# Minibinder substitutions against cytidylate kinase

The target was cytidylate kinase from Bacteroidaceae: MPSALLYQMIMQDYEAPLDKSLSYDDALFVAQSRVIRRLAAEKPCVIVGRCADYILKDRPHTLHIFLFGDMKSKTERVISEYGISAAQAPGKITQVDKSRKEHYFHYTGRQWGDSRNYHATFNTSLISTTQVTEALKRIYEEDV

The starting binder was: MINVIAIESDIDPFLGSSGGSSKFSKPFKRLVISLLKFMVAKALGLDEVTAEELLRNGPIITEDGVFDVNLDDDDLDD

Nothing was measured in the lab; all structures and effects were computed predictions.

Mutant 1. Ile11Arg and Asp12Pro altered a binder loop, where Ile11 lay against target Leu67, Phe68 and Thr124, and Asp12 hydrogen-bonded to target Tyr82 and Arg100. The interface was predicted to weaken, so the starting binder remained the baseline. The mutant could not be placed reliably; a charge on that largely nonpolar patch, or a stiffened backbone, may have been responsible.

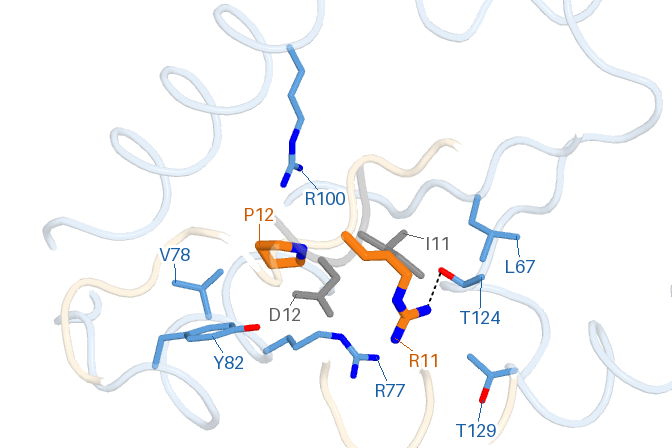
Ile11Arg and Asp12Pro near target Leu67, Tyr82 and Arg100, with old side chains gray, new ones orange and target residues blue. Here and below, any dashes link polar atoms that lie close in one sampled model; the text follows the consensus of the predictions, so the two can differ.

Mutant 2. Val4Tyr changed a first-strand residue nestled among target Ala40, Cys45, Ile47 and Thr62, and Met39His a first-helix residue touching target Pro44 and Tyr140. The mutant was predicted to perform worse than the baseline. No dependable binding arrangement emerged, perhaps because tyrosine was too bulky or histidine too polar.

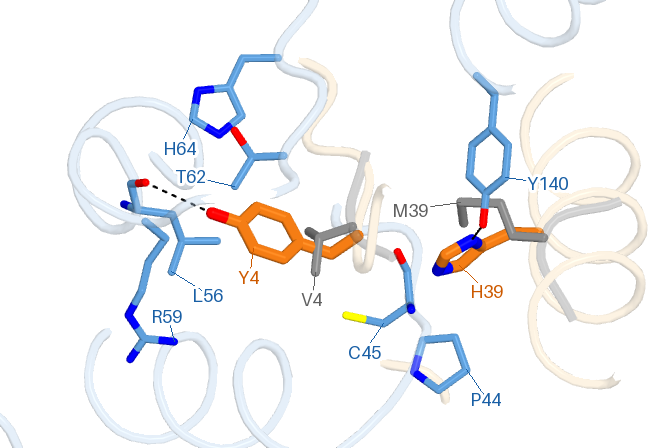
Val4Tyr and Met39His with target Pro44, Cys45, Thr62 and Tyr140.

Mutant 3. Ala6Glu replaced a strand residue touching target Ala52, and Gly16Pro one without a lasting contact. In the model, the binder held the target about as firmly, and neither was kept. Glu6 reached target His64 and Asp53, where like charges may have offset the added packing. Pro16 only grazed the target.

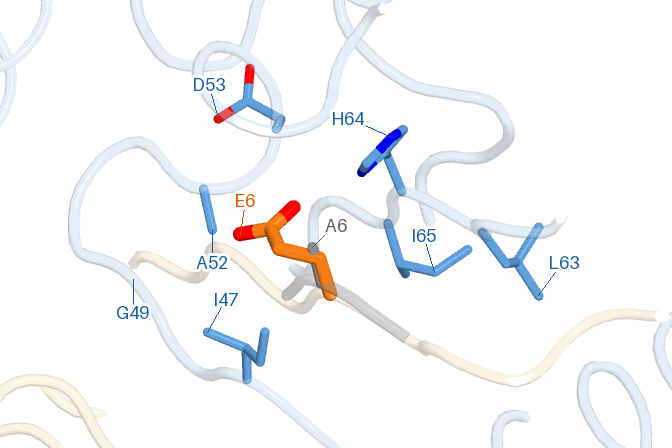
Ala6Glu with target Ala52, Asp53 and His64.

Mutant 4. Glu8His and Gly58Tyr came next. Glu8 lay against target Phe66, Tyr104 and Tyr118, near the like-charged Asp53, while loop residue Gly58 had no stable contact. The model estimated that the pair boosted binding, making this the baseline. His8 hydrogen-bonded to target Asp53, Tyr58 rested on target Lys43 and Pro44, and binder Ile61 gained a backbone bond to target Val46. Either substitution could have supplied the gain.

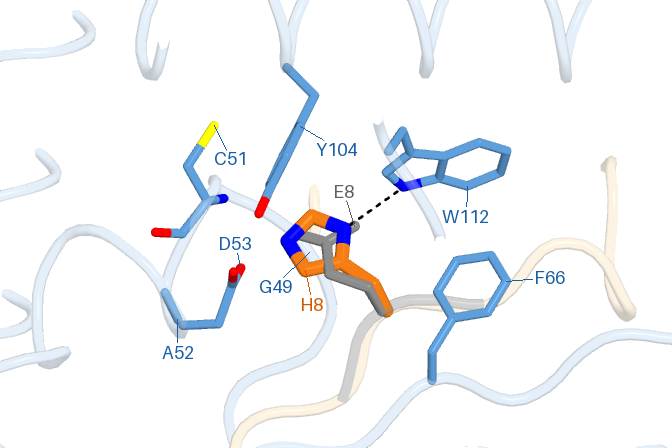
Glu8His with target Asp53, Phe66, Tyr104 and Trp112.

Mutant 5. Phe28Trp altered a helix residue touching target Val48 and Leu67. Pro59Phe altered a loop residue that met target Leu39, Lys43 and Cys45 and made a backbone bond to Val46. The binder was predicted to stick less tightly. Trp28 retained only the contact with Leu67 and Phe59 lost the backbone bond, suggesting that the larger rings fitted poorly.

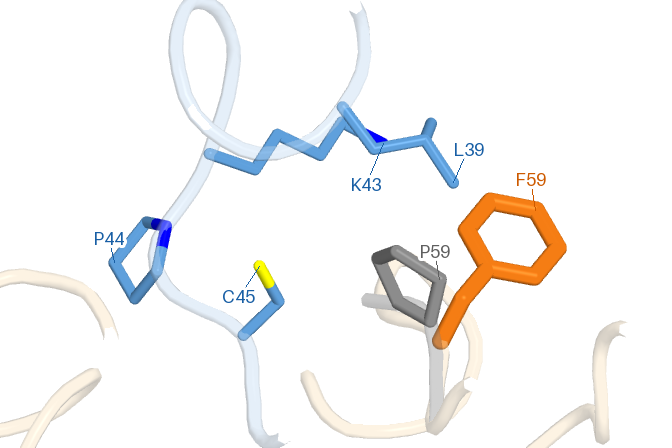
Pro59Phe with target Leu39, Lys43 and Cys45.

Mutant 6. Ser9Val replaced a strand residue hydrogen-bonded to the backbone of target Leu67, and Met39Lys one touching target Cys45 and Tyr140. The predicted interface became far weaker, and no trustworthy complex was obtained. As in mutant 2, a polar replacement for Met39 may have disrupted nonpolar packing, though Val9 could also have contributed.

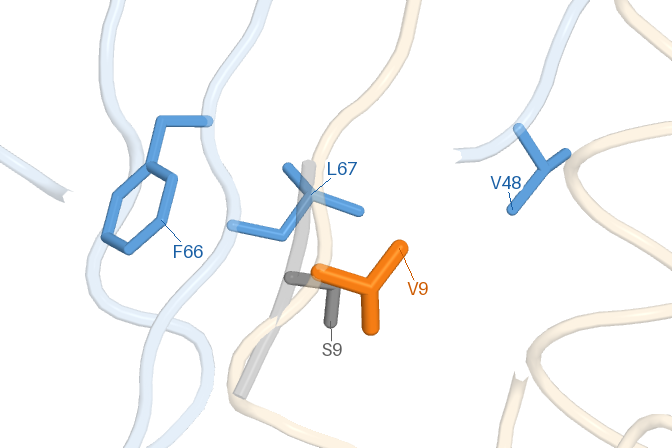
Ser9Val with target Val48, Phe66 and Leu67.

Mutant 7. Ala6Thr, His8Glu and Phe14Ala were combined. Ala6 touched target Ala52 and His64, His8 bonded to target Asp53, and Phe14 lay on target Tyr82, Ile84 and Lys92. Predicted performance was on a par with the baseline, which stayed. Thr6 hydrogen-bonded to target His64 and Glu8 to target Trp112, while Ala14 gave up the ring's packing. Tolerance of Glu8 hinted that Tyr58 had mattered more in mutant 4.

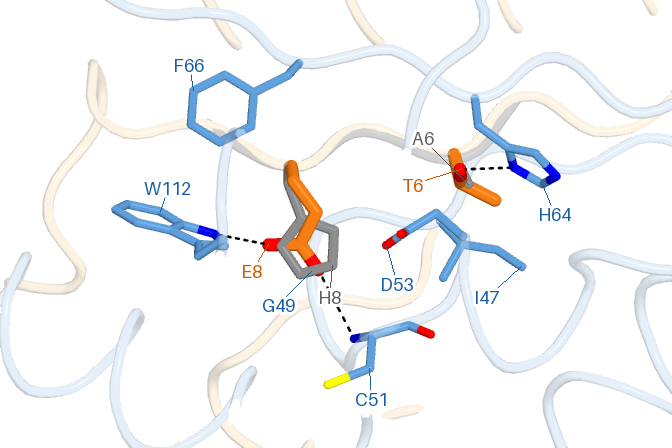
His8Glu and Ala6Thr with target Asp53, His64 and Trp112.

Mutant 8. Phe14Leu changed the same loop residue, and Asn57Leu a second-helix residue whose backbone bonded to target Lys43. The modelled binder held on just as firmly, and the baseline was unchanged. Leu14 still covered target Tyr82, Ile84 and Lys92, and Leu57 kept the bond, so neither contact seemed to need the original side chain.

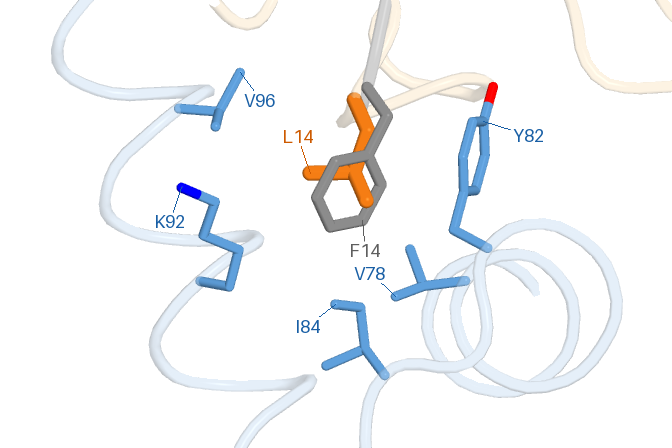
Phe14Leu with target Tyr82, Ile84 and Lys92.

Mutant 9. Ser25Arg replaced a loop residue touching target Arg77 and Glu81, and Ile60Trp one that merely brushed target Val46. The model estimated that these diminished binding. Arg25 touched only target Tyr82, forming no salt bridge with Glu81, and Trp60 found no lasting partner. Both may have been too large to settle against the surface.

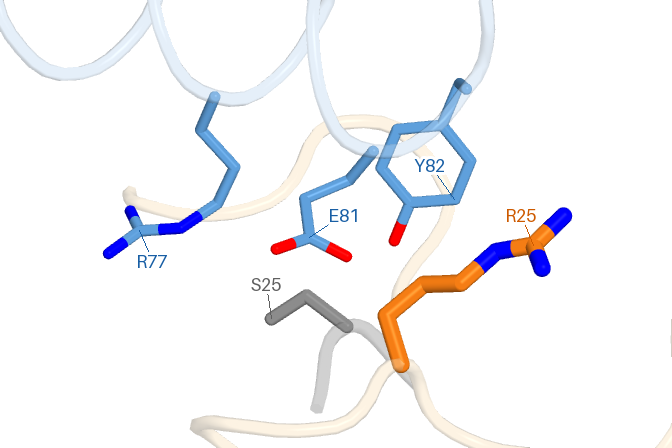
Ser25Arg with target Arg77, Glu81 and Tyr82.

Mutant 10. This combined Ser9Asn, Phe24Ile and Lys26Arg. Ser9 bonded to target Leu67, Phe24 skimmed target Val48 and Tyr82, and the Lys26 backbone bonded to target Glu81. The binder was expected to stick much as before, and none was kept. Arg26 added a salt bridge with Glu81 while Asn9 lost the bond to Leu67, possibly an even trade.

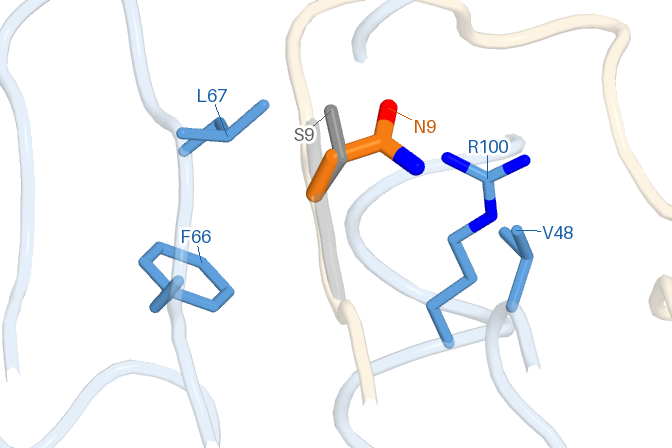
Ser9Asn with target Phe66, Leu67 and Arg100.

Mutant 11. Pro59Arg replaced the proline resting on target Leu39, Lys43 and Cys45, and Thr62Val a loop residue in faint contact with target Val48 and Arg50. The interface was computed to be weaker. Val62 remained marginal and Arg59 made no sustained contact, suggesting that proline had helped shape this loop against the target.

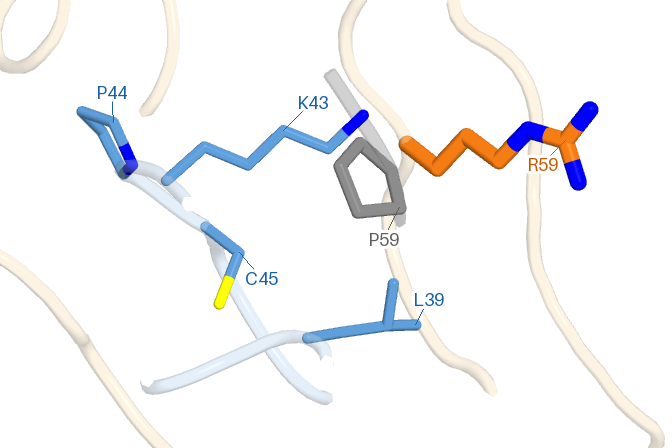
Pro59Arg with target Leu39, Lys43 and Cys45.

Mutant 12. Ala6His altered the residue beside target Ala52 and His64, and Ile11Ala the one on target Leu67, Phe68 and Thr124. The mutant was predicted to outperform the baseline and replaced it. His6 added packing on target Ile47 and Asp53, and hydrogen bonds to His64 and the backbone of Gly49 and Asp53. Ala11 kept its predecessor's partners. Histidine's polar ring was the likelier cause, although it was not tested alone.

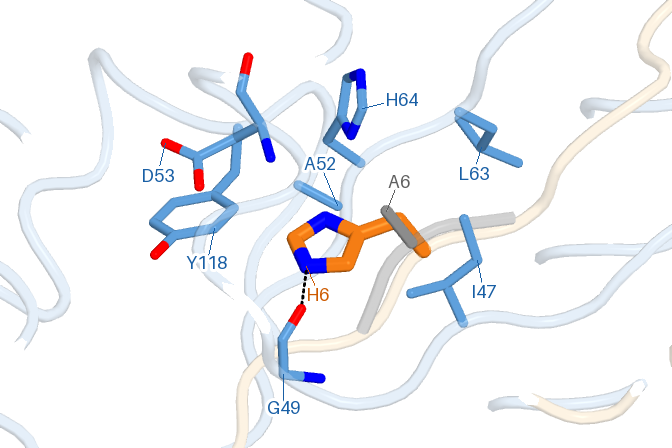
Ala6His with target Ile47, Gly49, Asp53 and His64.

Mutant 13. Val4Leu, Asp10Asn and Thr62Asp were made together. Val4 sat among target Ala40, Cys45 and Ile47, Asp10 formed a salt bridge with target Lys74, and the Thr62 backbone bonded to target Arg50. In the prediction, the binder held the target far less firmly. Leu4 additionally reached target Leu56, Asp62 kept its bond, and Asn10 lost Lys74 altogether. That loss, or crowding at position 4, may have contributed.

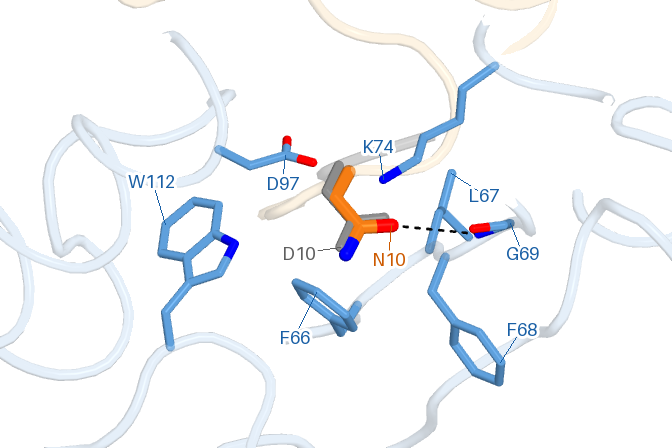
Asp10Asn with target Phe68, Gly69 and Lys74.

Mutant 14. Pro59Leu was paired with Thr62Asp. Pro59 touched target Lys43 and Cys45 and bonded to Val46, while Thr62 bonded to target Arg50. The model estimated reduced binding. Asp62 again kept its bond, but Leu59 lost the one to Val46, as phenylalanine and arginine had, pointing again to a need for proline.

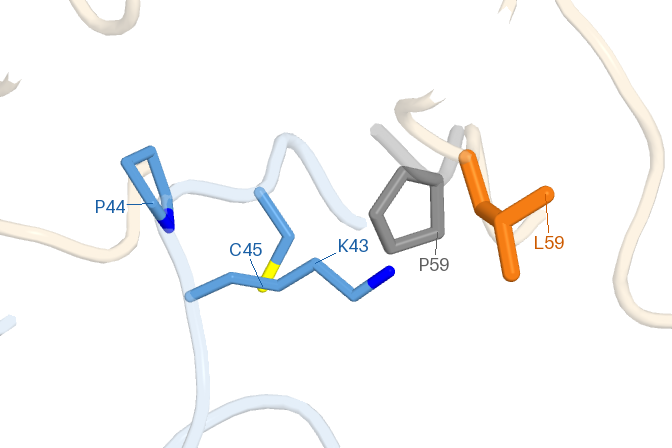
Pro59Leu with target Lys43, Pro44 and Cys45.

Mutant 15. His8Phe, Ala43His and Glu48Asn were combined. His8 hydrogen-bonded to target Cys51 and Tyr118, while helix residues Ala43 and Glu48 only glanced off target Pro44 and Lys137, respectively. The binder was predicted to stick less tightly. His43 gained a bond to target Tyr140, and Asn48 made no lasting contact. Phe8 kept its aromatic neighbours but lost both side-chain hydrogen bonds, suggesting that this pocket wanted a polar group.

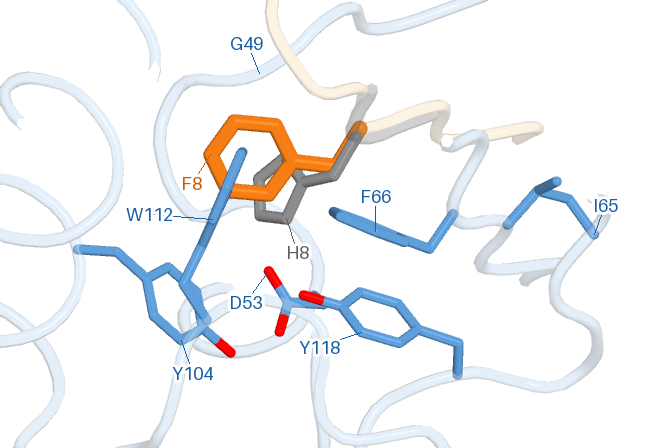
His8Phe with target Phe66, Tyr104, Trp112 and Tyr118.

Mutant 16. Asp10Gln, Pro13Leu and Phe14Asn changed one loop. Asp10 paired with target Lys74 near the like-charged Asp97, Pro13 touched target Lys74, Val78 and Ile93, and Phe14 covered a patch around target Tyr82. The predicted interface became stronger, and this became the baseline. Gln10 hydrogen-bonded to Lys74 without repelling Asp97. Leu13 moved onto target Leu67, Arg77 and Thr124, binder Ala11 shifted to target Ile93 and Val96, and the Asn14 backbone bonded to target Arg100. The gain probably reflected the whole loop's rearrangement.

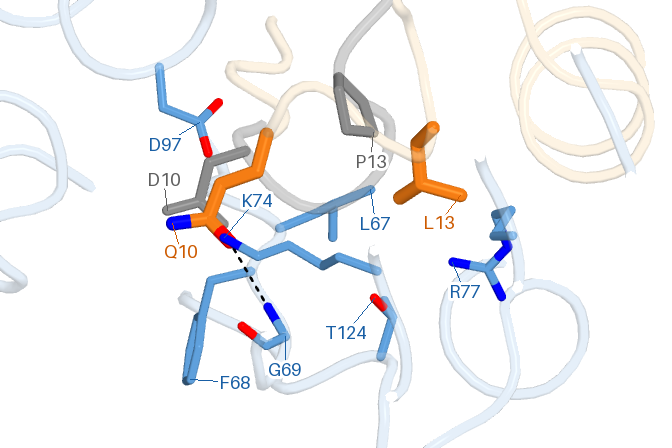
Asp10Gln and Pro13Leu with target Leu67, Lys74, Arg77 and Asp97.

Mutant 17. His8Glu replaced the residue bonded to target Tyr118, and Asp68Pro a loop residue without a steady partner. Predicted performance matched the baseline, which was retained. Pro68 gained no contacts, and Glu8 hydrogen-bonded to target Cys51 and Trp112. Either polar side chain apparently served here, despite glutamate's proximity to target Asp53.

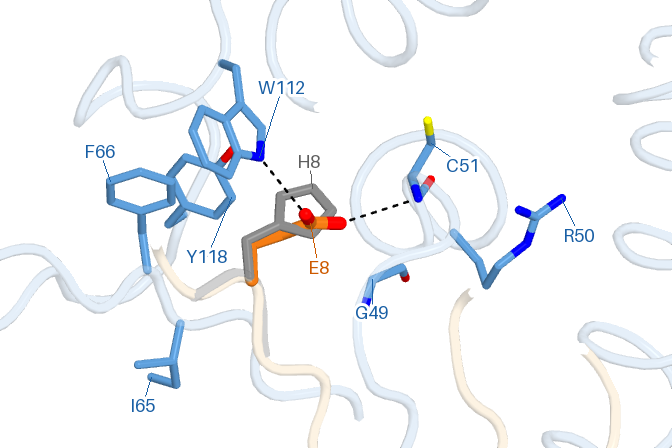
His8Glu with target Cys51, Phe66, Trp112 and Tyr118.

The best design was mutant 16, which carried Ala6His, Glu8His, Asp10Gln, Ile11Ala, Pro13Leu, Phe14Asn and Gly58Tyr. It had a confidently modelled interface and was predicted to bind far better than the starting binder: MINVIHIHSQADLNLGSSGGSSKFSKPFKRLVISLLKFMVAKALGLDEVTAEELLRNYPIITEDGVFDVNLDDDDLDD

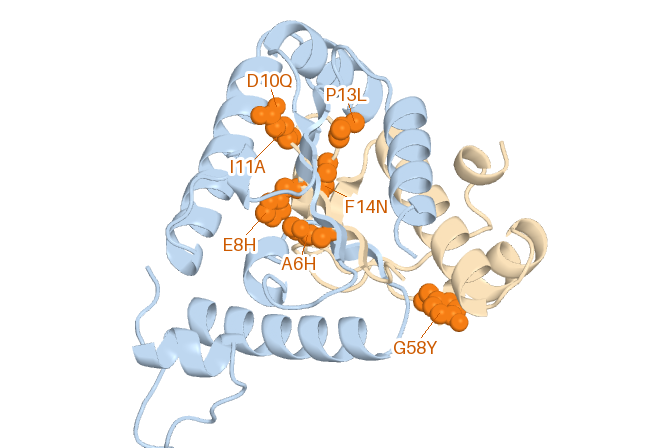
The final complex, with the target pale blue, the binder pale orange and substituted side chains as orange spheres.

The predictions favored a binder whose first strand paired with target Cys45 to Gly49 on one side and Leu63 to Leu67 on the other. Along that strand they favored compact valine at position 4, histidine at 6, and a hydrogen-bonding residue, histidine or glutamate, at 8. In the following loop they favored Gln10 bonded to target Lys74, with Ala11 and Leu13 on nonpolar patches and Asn14 alongside.

Elsewhere, the favored design laid binder Phe28, Leu31, Leu35, Phe38 and Met39 against a largely hydrophobic target surface including Leu67, Val132, Leu136 and Tyr140. Binder Tyr58 covered target Lys43 and Pro44, and Pro59 bonded to target Val46. Although substitutions were never tested singly, the predictions argued against replacing Pro59, enlarging Val4, making Met39 polar, putting phenylalanine at 8, or losing the contact between position 10 and target Lys74.